Side-chain replacements in a minibinder against AsnC

The target is the regulatory protein AsnC from Micrococcales.

Target sequence: MLLSLNNVHCLDVLDRAILRIMRALDGTDTRLLSALAQDPRRTVVALAQKLGLSRNTVQARMAHLEKGHVFLSFERRINPVALGYPLMAFISVHVQQQKLGKLAGELADIPEILEGFGLTGSADLLLRVVALDAEDLFRINGKILGCEGVDRTDTALAMGELIPFRVQPLLDRGSEQA

Starting binder sequence: MLKIFRTFIKNFDKFIGKGRPPDKVTTEKKKDYTIIRTYMVNKEKNLLSDLTTKLLPDGTVIAPRLHSDKDLSALN

Folding the sequences together gives this model.
């Protein structure tokens, strides 16, 4: 049984076109992003002055960055500790492959799961979980175990950040290429 | 940090152990620490819970980990 050459070729071309539209950032883009990382409240005028660019150039670059989904949501800036959730844990979940399709919905109903990643195939998940305290974490782990298809969990407390989240070294690399 | 570890162990005893002695305890000595594994089985829920801790020579508990498994054969 042969696949249609038109369907396969069309999908390949579309994928390449999408990747080309979402092109890599250039050195001017990275200088702009670095300035915003230092002070996200900088105005277009302030950015233009700092970077030695015209206001129109900064506006065009910002518009391109926003359309390219370069910025994550503001929500990721909100510290769960400030919301009253000082305990963070990572919970590895082993899942029956046939149940994975419904599991994401069940897990999304647990508000203390901040994010989750599928690491390999359909069987393994890694969840970032926050809790009020250890008692709360045991409750949350029990809810995860109660989801259909969950066979096993492994809970590890986060001891603190060894390396805080950052992208500045990557931005520095991009600026050097400009 | 010691407070969080003690509370984690206390909640294992409270919610998993429910005042019963452990079904199995193993101890494995390493050069720099001792690994203690405490197992509790809940046959009604078909659930094995295992608390693993690393104990330093000075009595400090580090890296507590909770394993929960619906495969009871892991006890062996």
């Amino acid at each position: 049984m042969l696949l249609s050459l038109n369907n396969v070729h069309c999908l390949d071309v579309l994928d390449r076109a999408i990747l080309r539209i979402m092109r890599a950032l250039d050195g001017t883009d990275t200088r702009l992003l670095s300035a915003l990382a230092q002070d996200p409240r900088r105005t277009v005028v302030a950015l233009a002055q700092k970077l030695g660019l015209s206001r129109n150039t900064v506006q065009a670059r910002m518009a391109h960055l926003e359309k390219g989904h370069v910025f994550l949501s503001f929500e990721r800036r909100i510290n769960p500790v400030a919301l009253g959730y000082p305990l963070m844990a990572f919970i590895s979940v082993h899942v029956q492959q046939q149940k994975l399709g419904k599991l994401a919905g069940e897990l999304a109903d647990i508000p203390e799961i901040l994010e989750g990643f599928g690491l390999t195939g359909s069987a393994d998940l890694l969840l970032r979980v926050v809790a009020l305290d250890a008692e709360d974490l045991f409750r949350i782990n029990g809810k995860i175990l109660g989801c259909e298809g969950v066979d096993r969990t492994d809970t590890a407390l986060a001891m603190g950040e060894l390396i805080p989240f950052r992208v500045q070294p990557l931005l520095d690399r991009g600026s050097e290429q400009a | 940090m010691l407070k969080i570890f003690r509370t984690f162990i206390k909640n294992f005893d409270k919610f998993i152990g429910k005042g019963r002695p452990p079904d199995k305890v193993t101890t494995e000595k390493k050069k720099d620490y001792t690994i203690i594994r405490t197992y509790m089985v809940n046959k009604e829920k078909n659930l094995l819970s295992d608390l693993t801790t690393k104990l330093l020579p000075d009595g400090t508990v580090i890296a507590p980990r909770l394993h929960s498994d619906k495969d009871l054969s892991a006890l062996n």

All structures and binding outcomes below are computed predictions, not measurements.

1. The R65S mutant ranks far higher than the starting binder. Arg65, in binder strand 5, only grazes target Asp154 and Thr155, and serine makes similarly faint contact with Thr155 and Ala156. Farther along the strand, however, binder Asp69 gains a salt bridge to target Arg152. Removing a long, positive side chain may let the strand settle beside a target surface that carries its own arginine. This mutant becomes the parent sequence, on which further replacements are made.

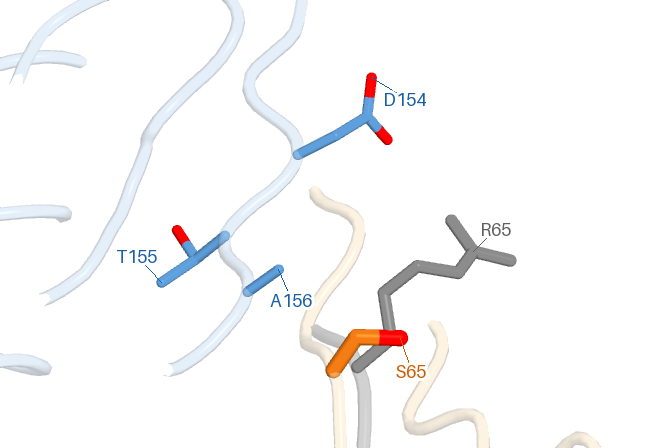
R65S beside target Asp154, Thr155 and Ala156, with the old side chain gray, the new one orange and target residues blue. Each close-up shows one of several predicted models, with close polar atoms joined by dashes; the description keeps to bonds found in a majority of the models.

2. With I4A/F15N, predicted binding is essentially unchanged. In binder helix 1, Ile4 lightly touches target Leu87 and Leu157, while Phe15 rests against target Glu135. Neither smaller replacement keeps a steady contact. The original contacts therefore appear to contribute little, even though both side chains are hydrophobic. The parent sequence is retained.

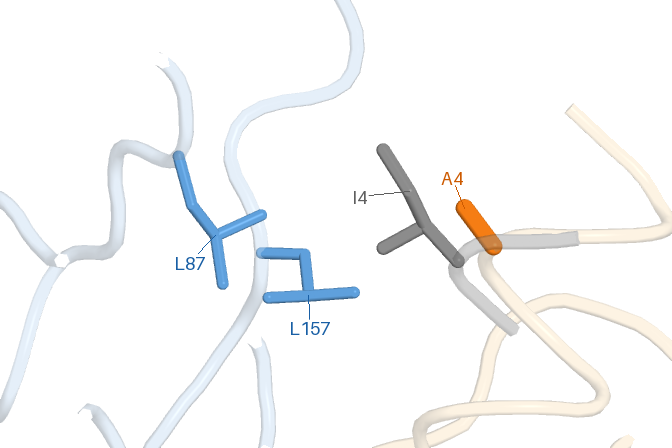
I4A with target Leu87 and Leu157.

3. D50W/S68Q makes predicted binding much stronger. In binder strand 3, Asp50 has no lasting target contact, whereas tryptophan lies against target Arg152, a pairing that suits an aromatic ring and a positive side chain. Binder Gln68 preserves the serine's packing against target Leu145 and its backbone hydrogen bond to Thr153, and also reaches Asn141 with a hydrogen bond. Binder Ser65 and Lys70 gain packing against target Ala156 and Leu145, respectively. Either replacement could account for the gain, and both enter the parent sequence.

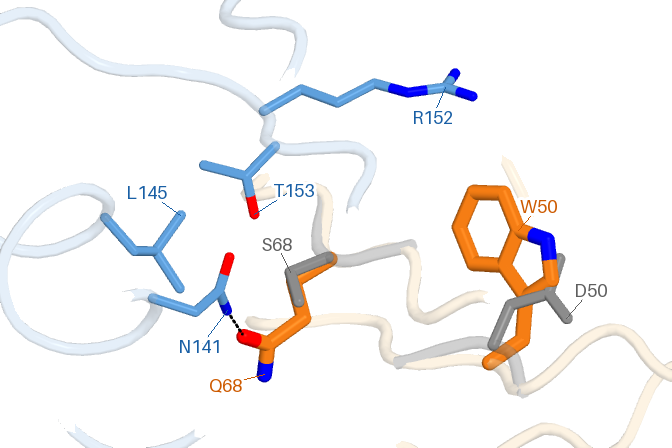
D50W/S68Q with target Asn141, Leu145, Arg152 and Thr153.

4. F12A/L66H ranks lower than the new parent sequence. Both binder positions still touch target Phe138, and His66 keeps the backbone hydrogen bond to target Thr155. Contacts along helix 1 rearrange, with binder Lys14 gaining a salt bridge to target Glu135 and binder Phe5 leaving target Leu157. A small alanine and a polar histidine probably cover the Phe138 ring less well than the original hydrophobic pair. Neither is kept.

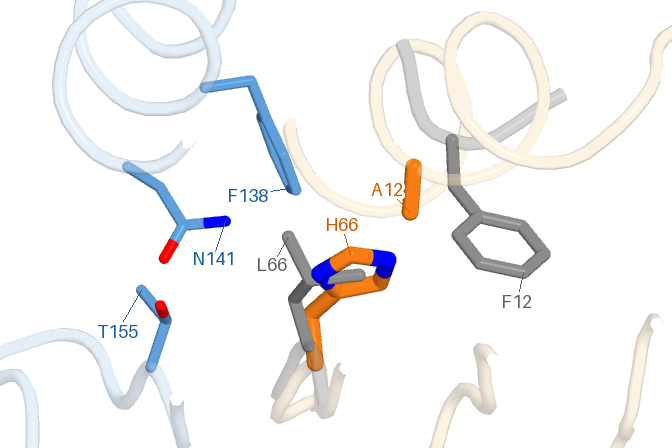
F12A/L66H with target Phe138, Asn141 and Thr155.

5. For F12D/P64Y, predicted binding is much weaker. Binder Asp12 scarcely reaches target Phe138, and Tyr64 loses the faint contact that the loop proline makes with target Leu157. Binder Phe5, Phe15 and Ser65 also lose packing. Placing a carboxylate beside a hydrophobic ring is a likely cost, although removing proline may also loosen the approach to strand 5. The parent sequence stands.

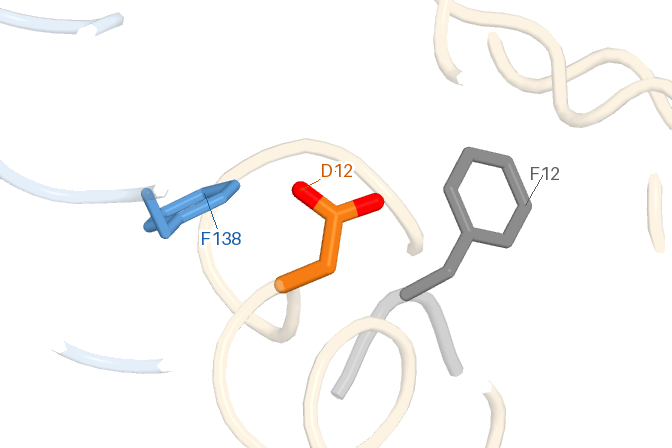
F12D near target Phe138, with the old binder superimposed on the new pose.

6. I4W/L66T ranks far lower and is set aside. Binder Trp4 packs against target Pro86 and Leu87, where isoleucine makes only light contact with Leu87 and Leu157. Binder Thr66 retains the contact with target Phe138 and the backbone bond to Thr155, but it is shorter and more polar than leucine. Poorer coverage of Phe138 may outweigh the added contact, though the bulky tryptophan could carry a cost of its own.

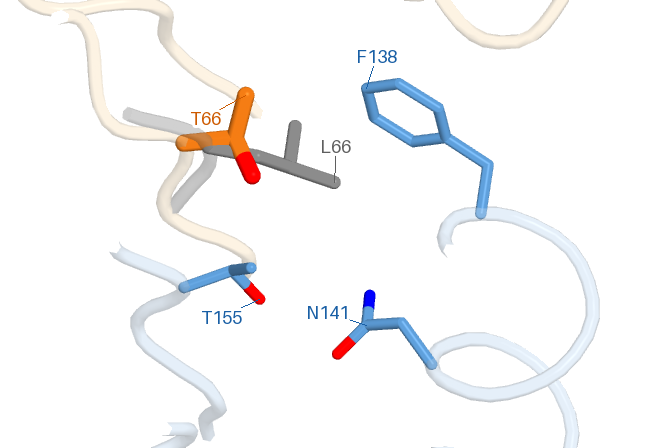
L66T with target Phe138, Asn141 and Thr155.

7. L66F/D69E greatly weakens predicted binding. Binder Phe66 touches target Asn141 and Thr155 as well as Phe138, and binder Glu69 preserves the salt bridge to target Arg152. The neighboring binder Lys70 loses its packing against target Asp151. Both replacements are larger than the originals and may crowd the paired strands, so additional contacts need not mean a better fit. Neither is carried forward.

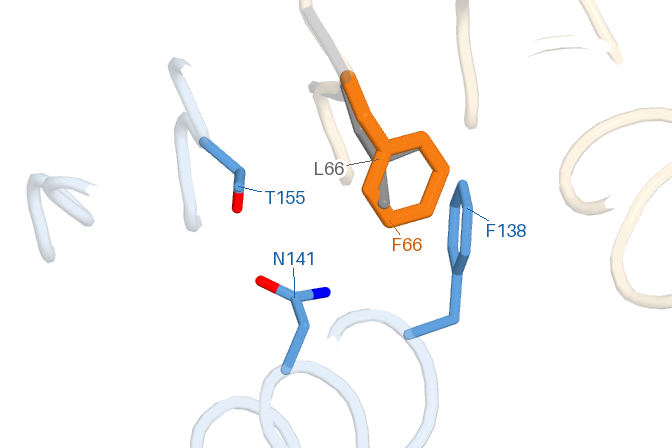
L66F with target Phe138, Asn141 and Thr155.

8. The N11S/L66F mutant ranks lower, leaving the parent sequence in place. Shortening binder Asn11 to serine preserves contact with target Phe138 but gives up Glu135, while binder Phe66 again spreads onto target Asn141 and Thr155. Binder Thr7 and Ser65 lose packing. The decline shared with mutant 7 suggests that phenylalanine fits position 66 less well than leucine, although neither mutant isolates it.

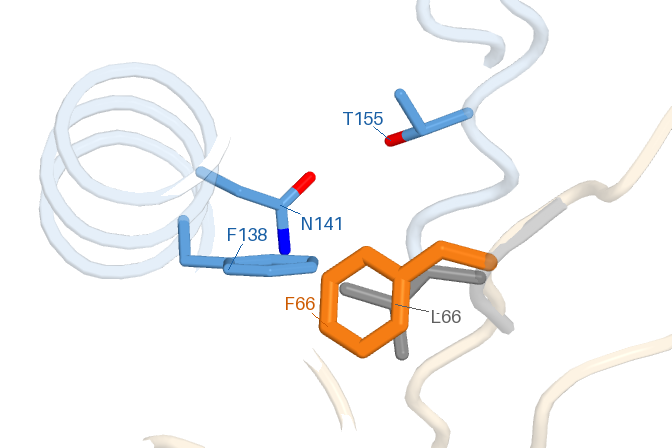
L66F in this mutant, beside target Phe138, Asn141 and Thr155.

9. F15Y/L56R gives weaker predicted binding. Binder Tyr15 keeps the ring's contact with target Glu135 and adds a hydrogen bond to it. Position 56, in binder strand 3, makes no steady target contact as either leucine or arginine. The contacts do not explain the decline, which might instead arise within the binder's own fold. Both replacements are dropped.

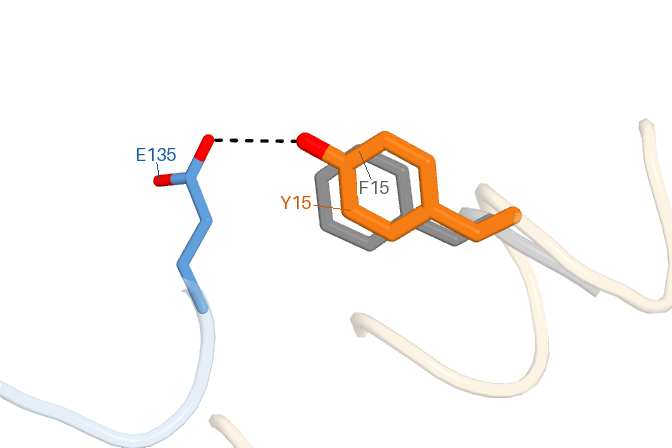
F15Y beside target Glu135.

10. With H67R/D69E, the design ranks far lower. Binder His67 hydrogen-bonds to target Asp154; arginine forms a salt bridge there but also brings its positive charge close to target Arg152. That target residue loses both its salt bridge to binder position 69 and its packing with binder Trp50. The new ion pair seems a poor exchange for the disrupted arrangement around Arg152, and the parent sequence is unchanged.

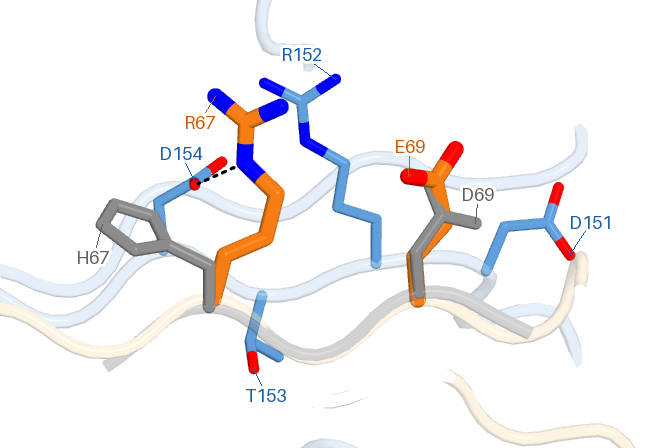
H67R/D69E with target Asp151, Arg152, Thr153 and Asp154.

11. N11E ranks about level with the parent sequence. Like asparagine, binder Glu11 lies against target Glu135 and Phe138, and its longer side chain also reaches Ala134. It places a negative charge near that of Glu135, however, so extra packing and repulsion may roughly cancel. The replacement is not adopted from this mutant.

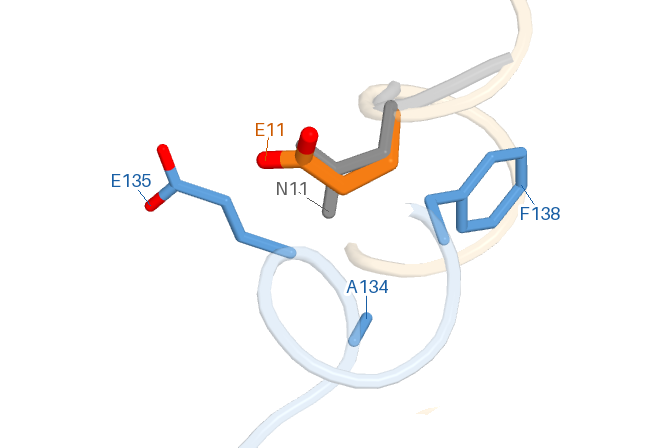
N11E with target Ala134, Glu135 and Phe138.

12. F5M leaves predicted binding about the same. Binder Phe5 contacts target Leu157 and Met159, whereas methionine contacts only Met159. A flexible hydrophobic side chain appears sufficient at this end of helix 1, with no special need for a ring. The parent sequence keeps Phe5.

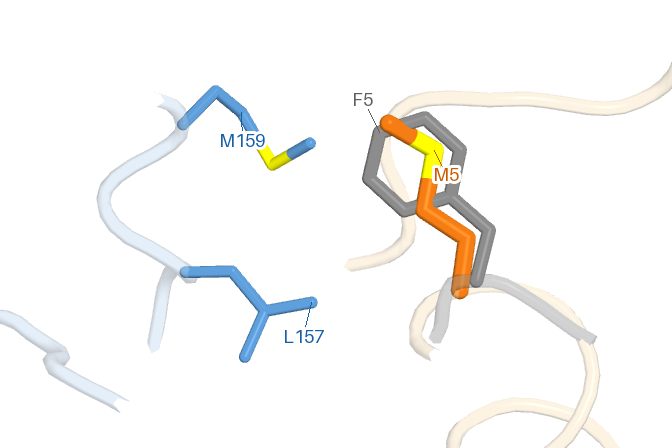
F5M with target Leu157 and Met159.

13. F12W ranks lower. Despite its larger ring system, binder Trp12 only brushes target Phe138, against which phenylalanine packs. Binder Asn11 gains contact with target Ala134, while binder Ser65 loses its packing against target Ala156. Because this replacement is made alone, it suggests that position 12 depends on shape as well as aromatic character. Phe12 stays.

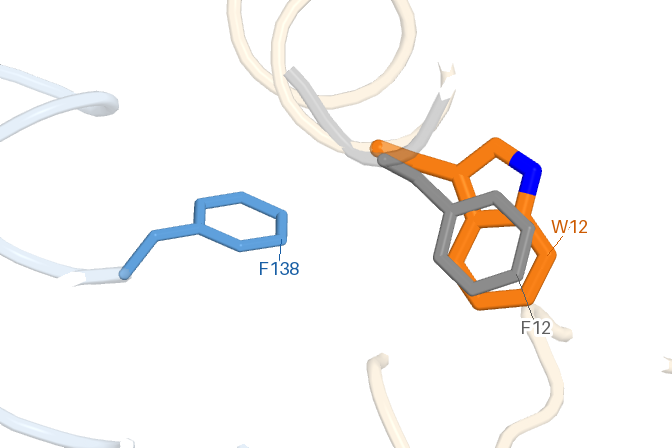
F12W beside target Phe138.

14. For N11K/H67N, predicted binding is far weaker. Binder Lys11 adds a salt bridge to target Glu135, and binder Asn67 retains the histidine's hydrogen bond and packing with target Asp154. Binder Thr7 loses contact with target Ala134, but this hardly explains so large a decline. The histidine ring may supply a fit that asparagine cannot, though the effects of the replacements cannot be separated. Neither is kept.

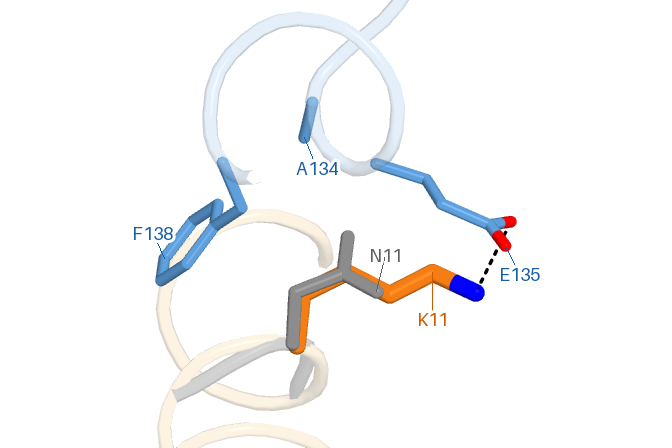
N11K with target Ala134, Glu135 and Phe138.

15. F5V/K70R ranks lower than the parent sequence, which is retained. Binder Val5 loses the phenylalanine's contacts with target Leu157 and Met159. Binder Arg70 reproduces the lysine's interactions, including hydrogen bonds to the backbone of target Leu145, Val150 and Asp151. Since methionine is tolerated at position 5, the short reach of valine is a plausible cause, although a cost from arginine is not excluded.

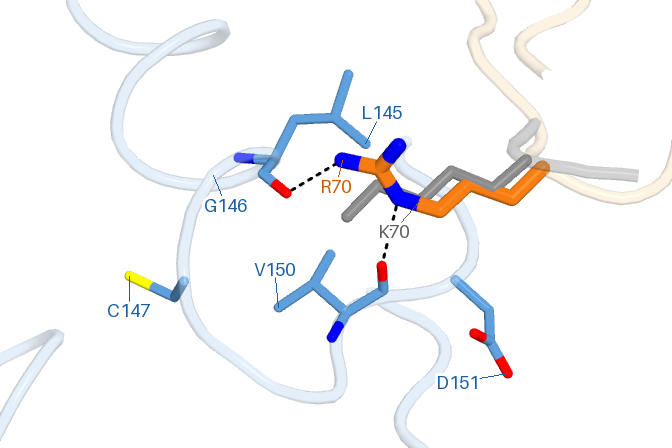
K70R with target Leu145, Gly146, Cys147, Val150 and Asp151.

16. F5L/L66V produces much weaker predicted binding. Binder Leu5 keeps target Met159 and loses Leu157, just as the tolerated methionine does. Binder Val66 still touches target Phe138 and bonds to the backbone of Thr155. Suspicion thus falls on position 66, where valine, like threonine in mutant 6, branches close to the backbone and lacks the reach of leucine. This mutant is set aside.

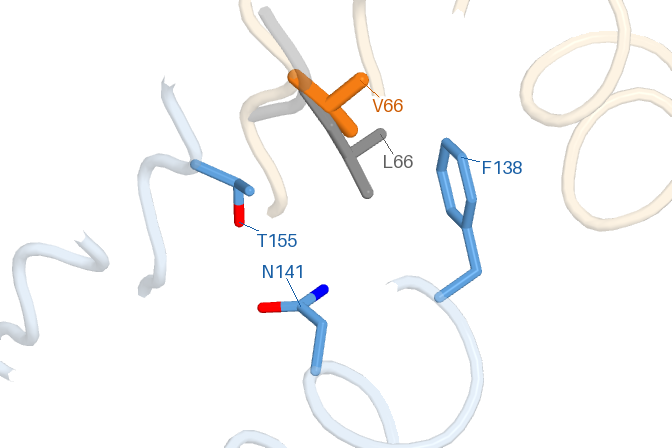
L66V with target Phe138, Asn141 and Thr155.

17. T7D/N11E ranks higher and becomes the parent sequence. Binder Asp7 touches target Ala134 more lightly than threonine does, while binder Glu11 adds packing there and remains against target Glu135 and Phe138. Binder Met1 loses contact with target Met159. N11E alone makes little difference, so the gain seems to require Asp7, either by itself or together with Glu11. The contacts offer no clear reason, particularly as Glu11 still lies near a like charge.

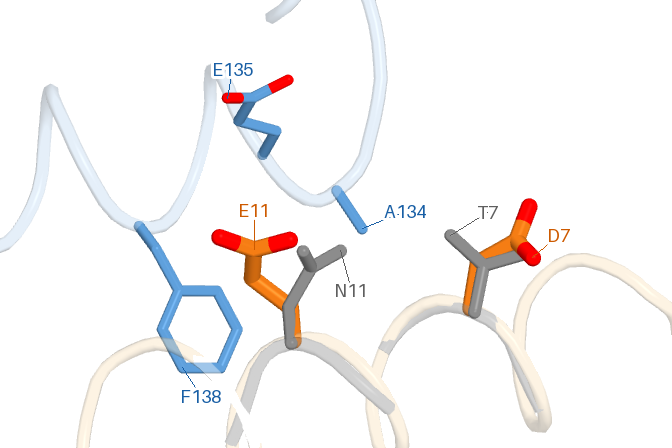
T7D/N11E with target Ala134, Glu135 and Phe138.

18. With F8L, predicted binding is weaker. Binder Phe8 spans target Leu137 and Phe138 in a helix and Leu157 in a strand, whereas leucine reaches only Phe138. Binder Ile4 gains packing against target Leu157, apparently without making up the loss. The phenyl ring probably fills this hydrophobic space more completely, and Phe8 is retained.

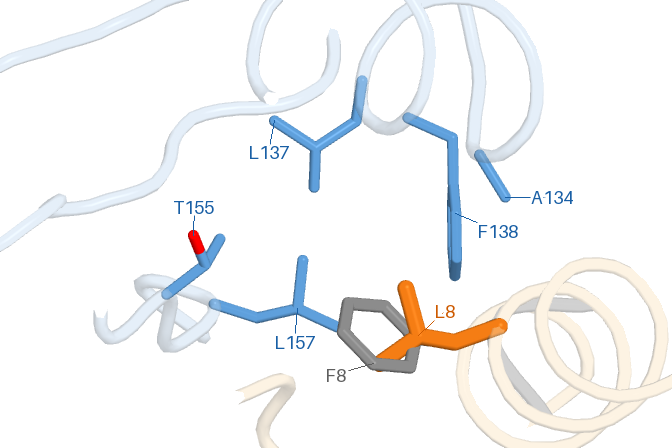
F8L with target Ala134, Leu137, Phe138, Thr155 and Leu157.

The best design overall is mutant 17, which carries T7D/N11E/D50W/R65S/S68Q. It ranks far higher than the starting binder, and its interface is predicted with confidence.

Final binder sequence: MLKIFRDFIKEFDKFIGKGRPPDKVTTEKKKDYTIIRTYMVNKEKNLLSWLTTKLLPDGTVIAPSLHQDKDLSALN

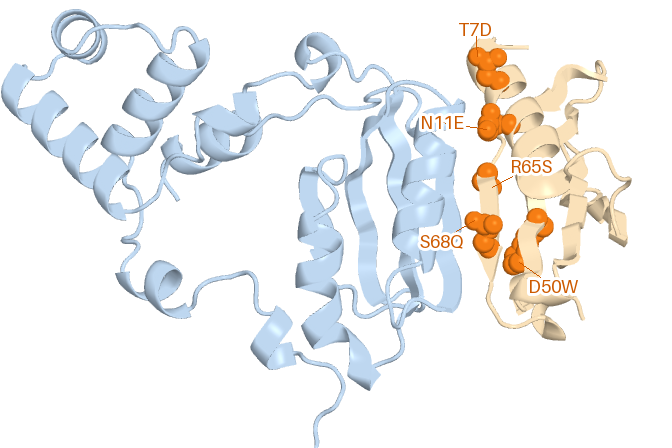
The final complex, with the target pale blue, the binder pale orange and side chains that differ from the start shown as orange spheres.

The predictions favor a binder that surrounds target Phe138 with well-fitted hydrophobic side chains: Phe8 and Phe12 from helix 1, and Leu66 from strand 5. Single replacements support both phenylalanines, while the case for leucine rests on double mutants, all of which rank lower. Binder position 5 accepts phenylalanine or methionine against target Met159, and positions 4 and 15 tolerate smaller residues. Acidic residues at binder positions 7 and 11 are favored together.

Along the target's strand, the favored binder pairs its backbone at positions 66, 68 and 70 with target Thr155, Thr153 and Asp151. It has a small serine at 65, histidine at 67 facing target Asp154, and glutamine at 68 reaching target Asn141. Binder Trp50 and Asp69 engage target Arg152, and binder Lys70 hydrogen-bonds to the target backbone. The predictions argue against arginine at binder positions 65 and 67, against altering the size or polarity of the hydrophobic trio around target Phe138, and against trading a good fit for an extra salt bridge or hydrogen bond.